# Shaping a nanobody against a bacterial DUF7660 protein

A phenylalanine on a helix of the target, a bacterial DUF7660 domain-containing protein, lay where the starting nanobody's CDR2 loop met the surface. Beside it was a hydrophobic patch, and the wider site included loops and acidic side chains.

Target sequence: MSGSDDLDELLERVNDEQSFIAFIQALGADFALERTMNEPLSPYGLGALGWENGSVDAFLEAAGAWAIDSSRLVGADVSSANVWQRCASILLAGKFYE

Starting nanobody: QVQLQESGGGLVQAGGSLRLSCAASGRITSSNPMGWYRQAPGKEREFVATIRRLGITNYADSVKGRFTISRDNAKNTVYLQMNSLKPEDTAVYYCAAGGKYATKKEMEKGALDYWGQGTQVTVSS

A model of the two together, with the target as the first chain:
């Protein structure tokens, strides 16, 4: 099972409510999969699928922080038709942003 | 096989600028984090700058504000723009890439799978 690769592919295809819902479900499944894996932690004590924010408050804080930081970058000109992809990107950032 | 090729090194006066490039080949994509590391004579290799998914960048304190990492996904190439160079920046600069799941801590420690051969940067006073 390839969690992050699937998430990256799903993210690129997010363009409406249905594909956004599918992305949210995949993101949740990615976390659940990491928690069920009995693999040795990386040398730095982190899970195999790269989750760095493992509580709801940490996840949401990270997503919000990235949303603010990324809104200041040139090229954030996604049309309203791509607002779903923007939201999915914000949620993905919750996994590993600091 | 994955190959990382650095270019752009050279000799420059203090206060000057250089731009390093690292072209990746093989199965490296925009999902793979990449970074720059440097090693001066007699010192351990140290983290300089990294870029991860969503364009998230991190910098060593010693270069923050002077160096900028960027990525051109279409060319599969990562750049390091080095401004306001100091003699202390003299080192061999290595490009490296990690697996898609490499974390911030793994990147900062240089716990990465793929490494270039390095390019010499010399800053004269």
């Amino acid at each position: 099972m390839s969690g992050s690769d699937d998430l990256d592919e799903l993210l690129e295809r997010v363009n409406d409510e249905q594909s956004f819902i599918a992305f949210i479900q995949a993101l949740g499944a990615d976390f659940a999969l990491e928690r069920t894996m009995n693999e040795p932690l990386s040398p730095y004590g982190l899970g195999a699928l790269g989750w760095e924010n493992g509580s709801v408050d940490a996840f949401l804080e990270a997503a919000g922080a990235w949303a603010i930081d990324s809104s200041r970058l040139v090229g954030a000109d996604v049309s309203s038709a791509n607002v779903w992809q923007r939201c999915a990107s914000i949620l993905l950032a919750g996994k590993f942003y600091e | 096989q994955v190959q990382l090729q650095e270019s752009g090194g050279g000799l420059v006066q203090a206060g000057g600028s250089l731009r390093l490039s690292c072209a990746a080949s093989g199965r490296i994509t925009s999902s793979n984090p990449m970074g720059w590391y440097r090693q001066a004579p007699g010192k351990e290799r140290e983290f300089v700058a990294t870029i991860r998914r969503l364009g998230i960048t991190n910098y060593a304190d010693s270069v923050k504000g002077r160096f900028t990492i960027s990525r051109d996904n279409a060319k599969n190439t990562v750049y390091l723009q080095m401004n306001s160079l100091k003699p202390e920046d003299t080192a061999v600069y290595y490009c490296a890439a990690g697996g898609k799941y490499a974390t911030k801590k793994e990147m900062e420690k240089g716990a990465l799978d793929y490494w270039g051969q390095g390019t010499q940067v010399t800053v004269s006073s």

All structures and effects on binding described here were computed rather than measured. Residues are numbered sequentially along each chain, not by an antibody scheme.

The phenylalanine was target F96, met by binder R52, R53, L54 and I56. The binder's CDR1 reached target D8, while CDR3 lay against target loop residues including Y44, L46, L49, E52 and E98. Each variant was made from the running best, initially the starting nanobody, and compared with it.

## 1. R52I+L54I

The change was R52I+L54I, and the predicted hold on the target was far looser. In CDR2, R52 had formed a salt bridge with target E52 and a hydrogen bond to the F96 backbone, while binder L54 had rested on target W66, L92, A93 and F96.

The variant could not be placed reliably on the target. Isoleucine lacks arginine's charge and branches closer to the backbone than leucine, so either replacement could have been responsible. Neither was kept.

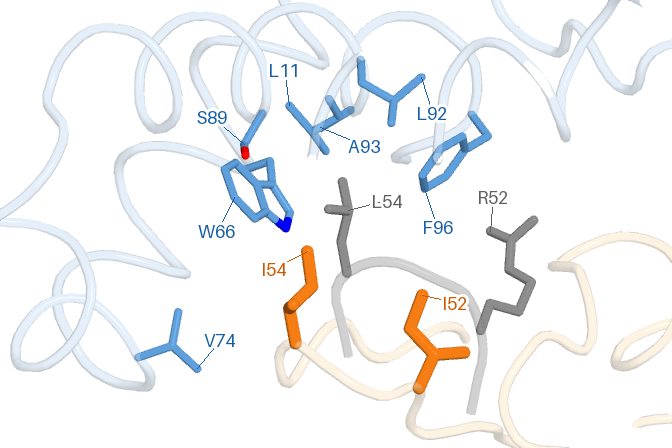
R52I+L54I near target W66, L92, A93 and F96, with old side chains in gray, new ones in orange and target residues in blue. Dashes in these pictures mark polar contacts in a single prediction; the description keeps to bonds found in a majority of the models.

## 2. I56W+T103N

Variant I56W+T103N was predicted to be strongly affinity-lowering. I56 in CDR2 had touched the aromatic target residues W66, F96 and Y97, and T103 in CDR3 had lain against target L46 and E52. No dependable binding arrangement emerged. Tryptophan may have been too bulky, or asparagine a poor substitute beside a leucine, but the pair did not separate these possibilities.

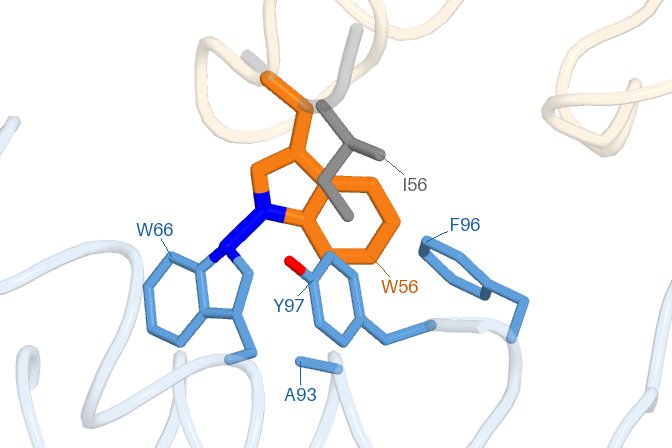
I56W beside target W66, A93, F96 and Y97.

## 3. Y101N

Introducing Y101N into the binder increased its predicted affinity. The CDR3 tyrosine had leaned on target L49. Asparagine kept that contact and added a hydrogen bond to target S4, while binder R52 settled against target F96. The large ring thus seemed dispensable, and a compact amide may have better suited a spot with a polar neighbor. This variant became the running best.

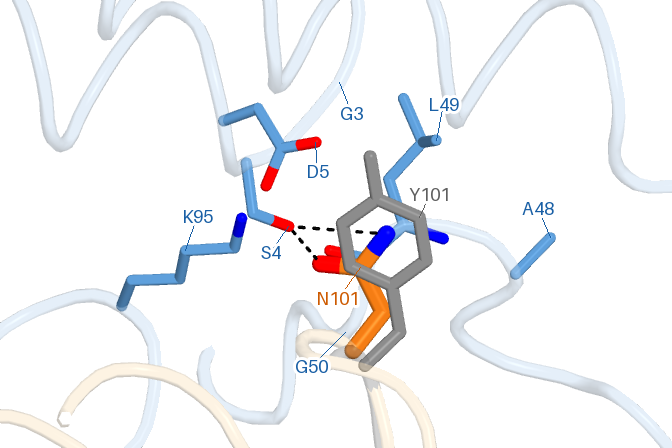
Y101N among target S4, D5, A48, L49 and G50.

## 4. S31T+R53K

For modelled binding, S31T+R53K was favorable. In CDR1, serine's hydrogen bond to target D8 gave way to threonine's packing against the same residue. In CDR2, lysine preserved arginine's salt bridge to target D8 and its contact with F96, and also lay closely against D8. Position 53 lost a hydrogen bond to the target S4 backbone, and binder R52 stopped resting on F96.

The close approach of like charges between position 53 and target K95 also disappeared. Relief of that repulsion may have helped, although neither replacement was tested alone. Both were carried forward.

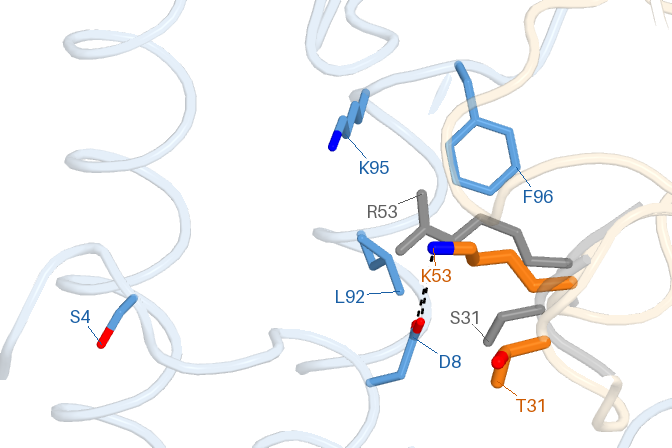
S31T+R53K with target S4, D8, K95 and F96.

## 5. L54D

With L54D, the binder's computed hold became much looser. Leucine had occupied the largely nonpolar patch formed by target W66, S89, L92, A93 and F96, and the aspartate variant found no convincing position on the target. Burying a carboxylate without a compensating partner is costly, which probably added to the loss of hydrophobic contact.

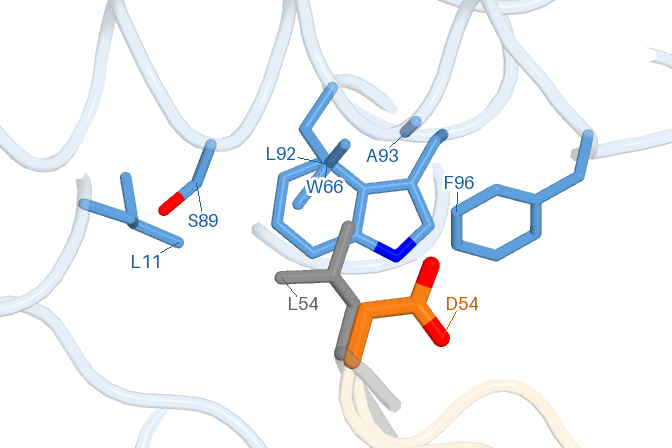
L54D laid onto the earlier design's pose, near target W66, L92, A93 and F96.

## 6. I56W

Variant I56W was computed to lower affinity sharply. Isoleucine had fitted against target W66, F96 and Y97, whereas the tryptophan complex was too uncertain to interpret. This replacement was therefore damaging even without T103N, its partner in variant 2. Aromatic neighbors can favor another ring, but here there was probably too little room for one.

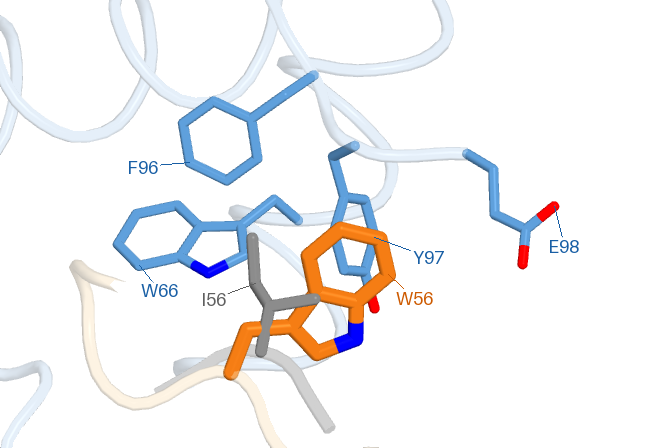
I56W alongside target W66, F96, Y97 and E98.

## 7. K53R+K100P

Introducing K53R+K100P decreased the expected affinity. The restored arginine kept the salt bridge to target D8 and touched L92 and F96, but again brought positive charge close to target K95. In CDR3, K100 had formed a salt bridge with target D6, whereas proline only grazed S4, D5 and D8. Renewed repulsion, the lost charge pair or proline's backbone constraint could each have contributed. The running best kept both lysines.

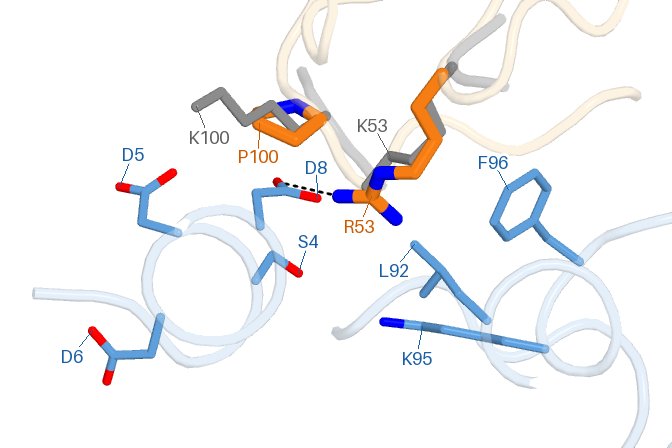
K53R+K100P near target D6, D8, L92, K95 and F96.

## 8. R52Y+G55I

The pairing R52Y+G55I was highly unfavorable for predicted binding. Binder R52 had engaged target E52 and the F96 backbone, while binder G55 had made no lasting contact. The new contacts could not be assigned with confidence. Tyrosine removed a positive charge, and replacing glycine may also have restricted the shape of CDR2.

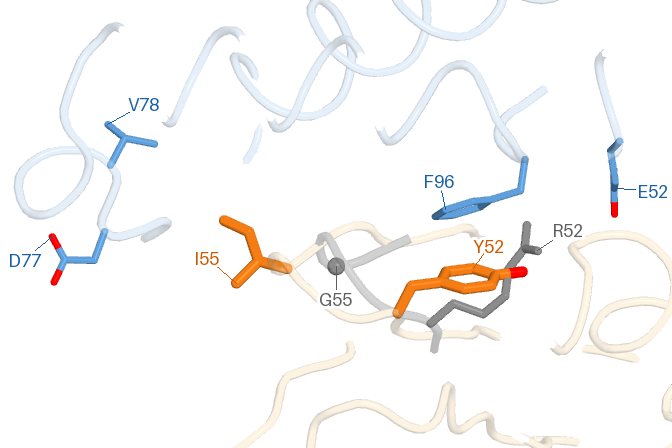
R52Y+G55I with target E52, D77, V78 and F96.

## 9. R52H

The change R52H loosened the binder's modelled hold. Histidine made no persistent contact, giving up arginine's salt bridge to target E52 and hydrogen bond to the F96 backbone. Shorter and mostly uncharged at neutral pH, it was presumably ill equipped for either. Binder framework residue N73 gained a hydrogen bond to target D77, but the variant still fell short of the running best.

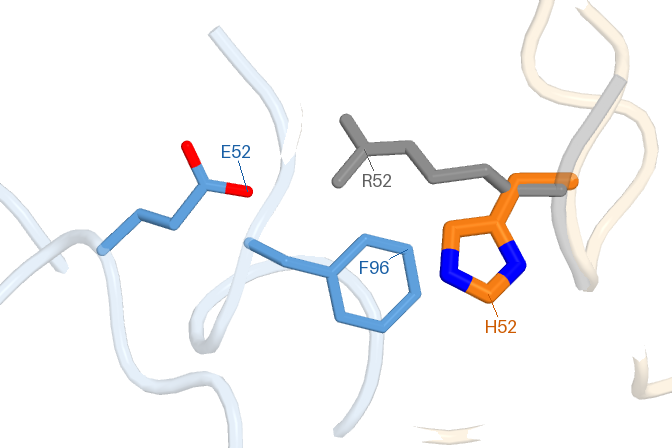
R52H beside target E52 and F96.

## 10. L54H

Variant L54H was strongly affinity-lowering in the prediction. Like leucine, histidine lay against target W66, L92, A93 and F96, and it exchanged packing on S89 for a hydrogen bond to that residue's backbone. The contacts alone did not explain so large a loss. A flat, polar ring may have complemented the patch less well than leucine despite touching the same residues.

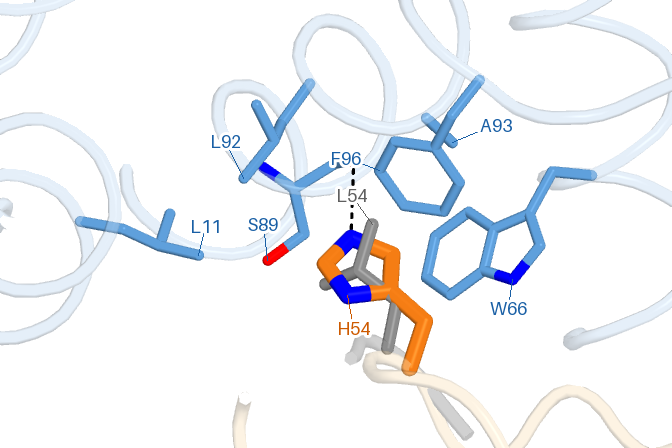
L54H among target W66, S89, L92, A93 and F96.

## 11. L54I

Introducing L54I greatly decreased the computed affinity. Isoleucine still met target W66, L92 and A93, but no longer reached S89 or F96. Elsewhere, binder R52 gained packing against target F96, and binder T103 lost contact with target G50. Since leucine and isoleucine are hydrophobic isomers, the result suggested that this patch discriminated by shape as well as polarity.

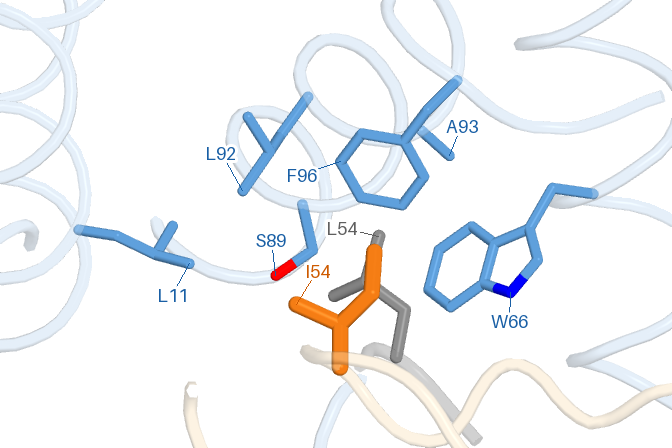
L54I with target W66, S89, L92, A93 and F96.

## 12. L54V+I56V

For expected binding, L54V+I56V was very unfavorable. Both original side chains had touched target W66 and F96, with L54 extending to S89, L92 and A93, and I56 to Y97. Shortening both left no trustworthy model of the complex. Valine shares the early branching of isoleucine, which cast suspicion on position 54, but the pair could not establish that.

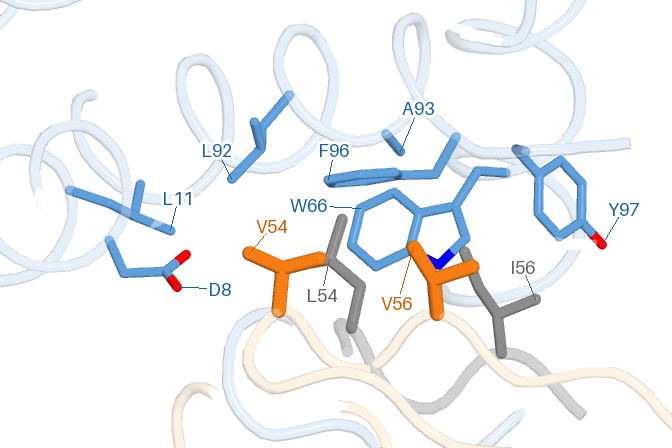
L54V+I56V near target W66, L92, A93, F96 and Y97.

## 13. R52Y

After R52Y alone, the predicted hold was far looser. Arginine's links to target E52 and the F96 backbone had no identifiable substitutes, because the variant's placement was unresolved. G55I was thus not needed for a loss like that of variant 8. A rigid, neutral ring apparently could not stand in for a flexible cation facing a glutamate.

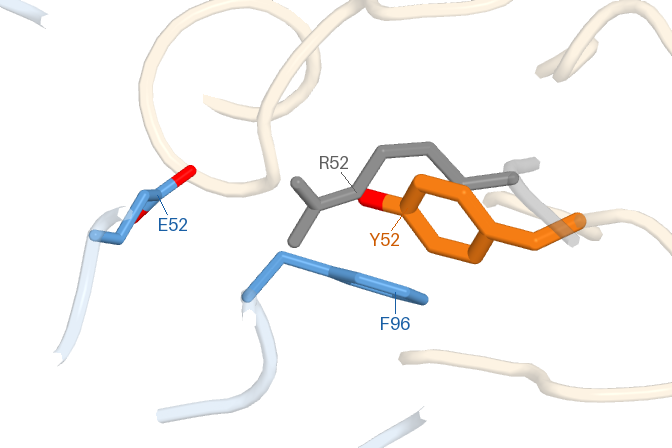
R52Y next to target E52 and F96.

## 14. I56V+M107L

Variant I56V+M107L was predicted to be affinity-enhancing. Valine stayed against target F96 and Y97 but gave up W66. Position 107 in CDR3 had no consistent target contact as either methionine or leucine. Elsewhere, binder R52 regained its packing against F96, and the framework engaged target D77 through a salt bridge from R71 and a hydrogen bond from N73.

These gains suggested a small shift in how the nanobody sat, which either replacement might have allowed. Both joined Y101N, S31T and R53K in the running best.

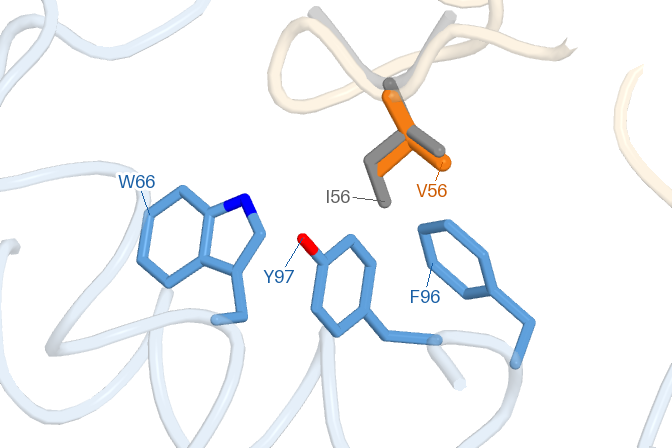
I56V beside target W66, F96 and Y97.

## 15. R52Y+K104E

Introducing R52Y+K104E sharply decreased the modelled affinity. Binder R52 had paired with target E52 and rested on F96. K104 in CDR3 had lain against target E98 in a salt bridge, while its backbone hydrogen-bonded to target E52. The variant yielded no credible complex. A glutamate facing E98 would probably be repelled, but R52Y had already been severely damaging alone, so the cost of K104E remained unknown.

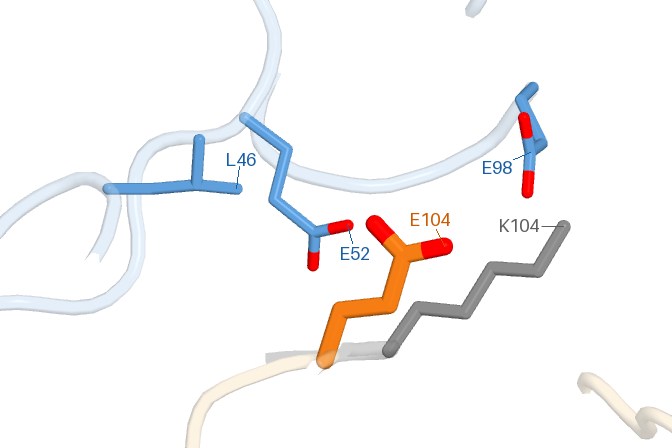
K104E laid onto the earlier design's pose, near target L46, E52 and E98.

## 16. K109A

K109A had essentially no effect on predicted binding. In the running best, this CDR3 lysine only brushed target Y44, and alanine made no sustained contact. The long side chain appeared to contribute little, but removing it brought no clear advantage, and K109 stayed.

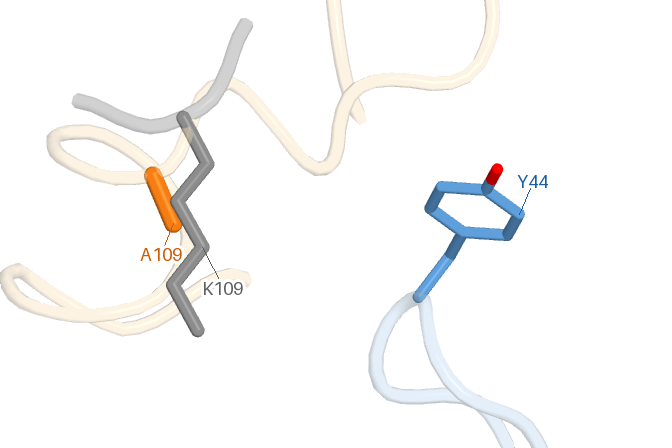
K109A with target Y44.

## 17. T31K+R52E

The change was T31K+R52E, and the computed hold became much looser. Lysine kept threonine's contact with target D8 and added a salt bridge to target E12. Glutamate at binder position 52 lost the salt bridge to target E52 and scarcely reached F96, and the links from binder R71 and N73 to target D77 vanished. Given the earlier results at position 52, the charge reversal was the likelier cause, although T31K was not tested alone.

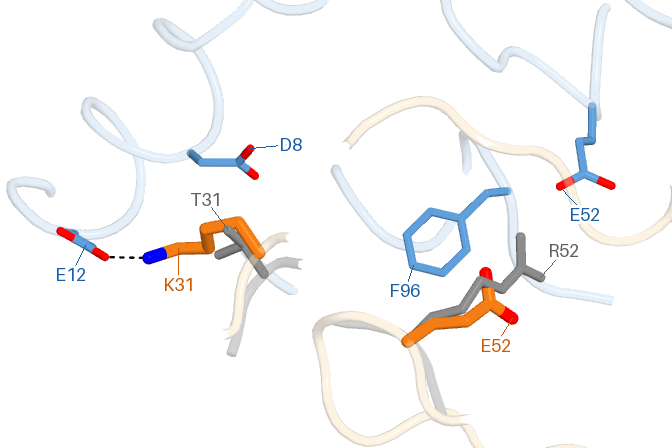
T31K+R52E near target D8, E12, E52 and F96.

## 18. R52S+V56A

Variant R52S+V56A was modelled as strongly affinity-lowering. Arginine had engaged target E52 and F96, and valine had touched target F96 and Y97. With both cut short, no reliable binding geometry remained. The loss probably reflected missing charge, reduced nonpolar contact or both, and the running best stood.

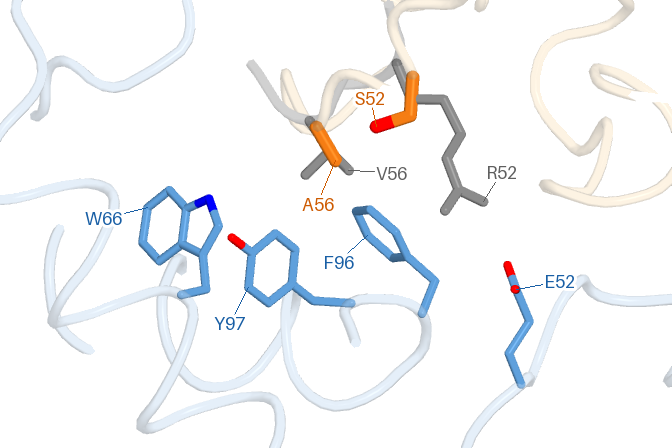
R52S+V56A laid onto the earlier design's pose, with target E52, W66, F96 and Y97.

## The final design and the target's preferences

The best design overall was variant 14, carrying S31T+R53K+I56V+Y101N+M107L. Its predicted binding was far better than that of the starting nanobody, and its interface was modelled with moderate confidence.

Final nanobody: QVQLQESGGGLVQAGGSLRLSCAASGRITSTNPMGWYRQAPGKEREFVATIRKLGVTNYADSVKGRFTISRDNAKNTVYLQMNSLKPEDTAVYYCAAGGKNATKKELEKGALDYWGQGTQVTVSS

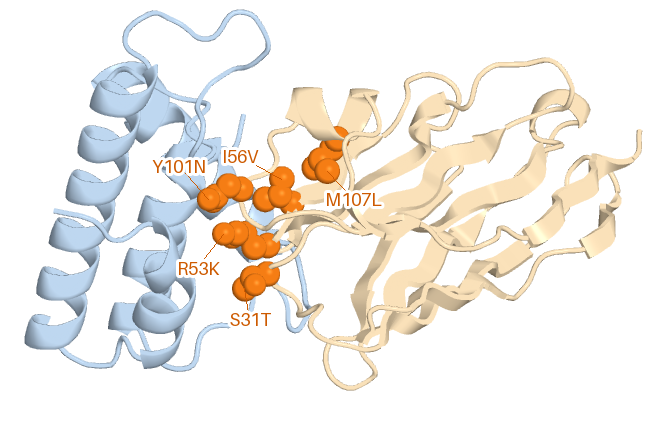
The whole final complex, with the target in pale blue, the binder in pale orange and side chains that differ from the start as orange spheres.

The predictions favored a closely fitted CDR2 around target F96. Binder position 54 called for leucine against target W66, L92, A93 and F96, since charged, polar and even isomeric replacements fared much worse. Position 52 called for arginine, paired with target E52, and every variant that removed it lost ground. Position 56 suited a compact aliphatic side chain against target F96 and Y97, either isoleucine or the valine that arrived with M107L.

Around this core, the favored designs met target acids with binder bases: K53 at D8, K104 at E98 and framework R71 at D77, though their individual contributions were not isolated. Asparagine was preferred to tyrosine at binder position 101, while K109 mattered little. The predictions argued against losing the positive charge at position 52, altering the leucine at 54 or placing a bulky ring at 56, and more tentatively against bringing positive charge close to target K95.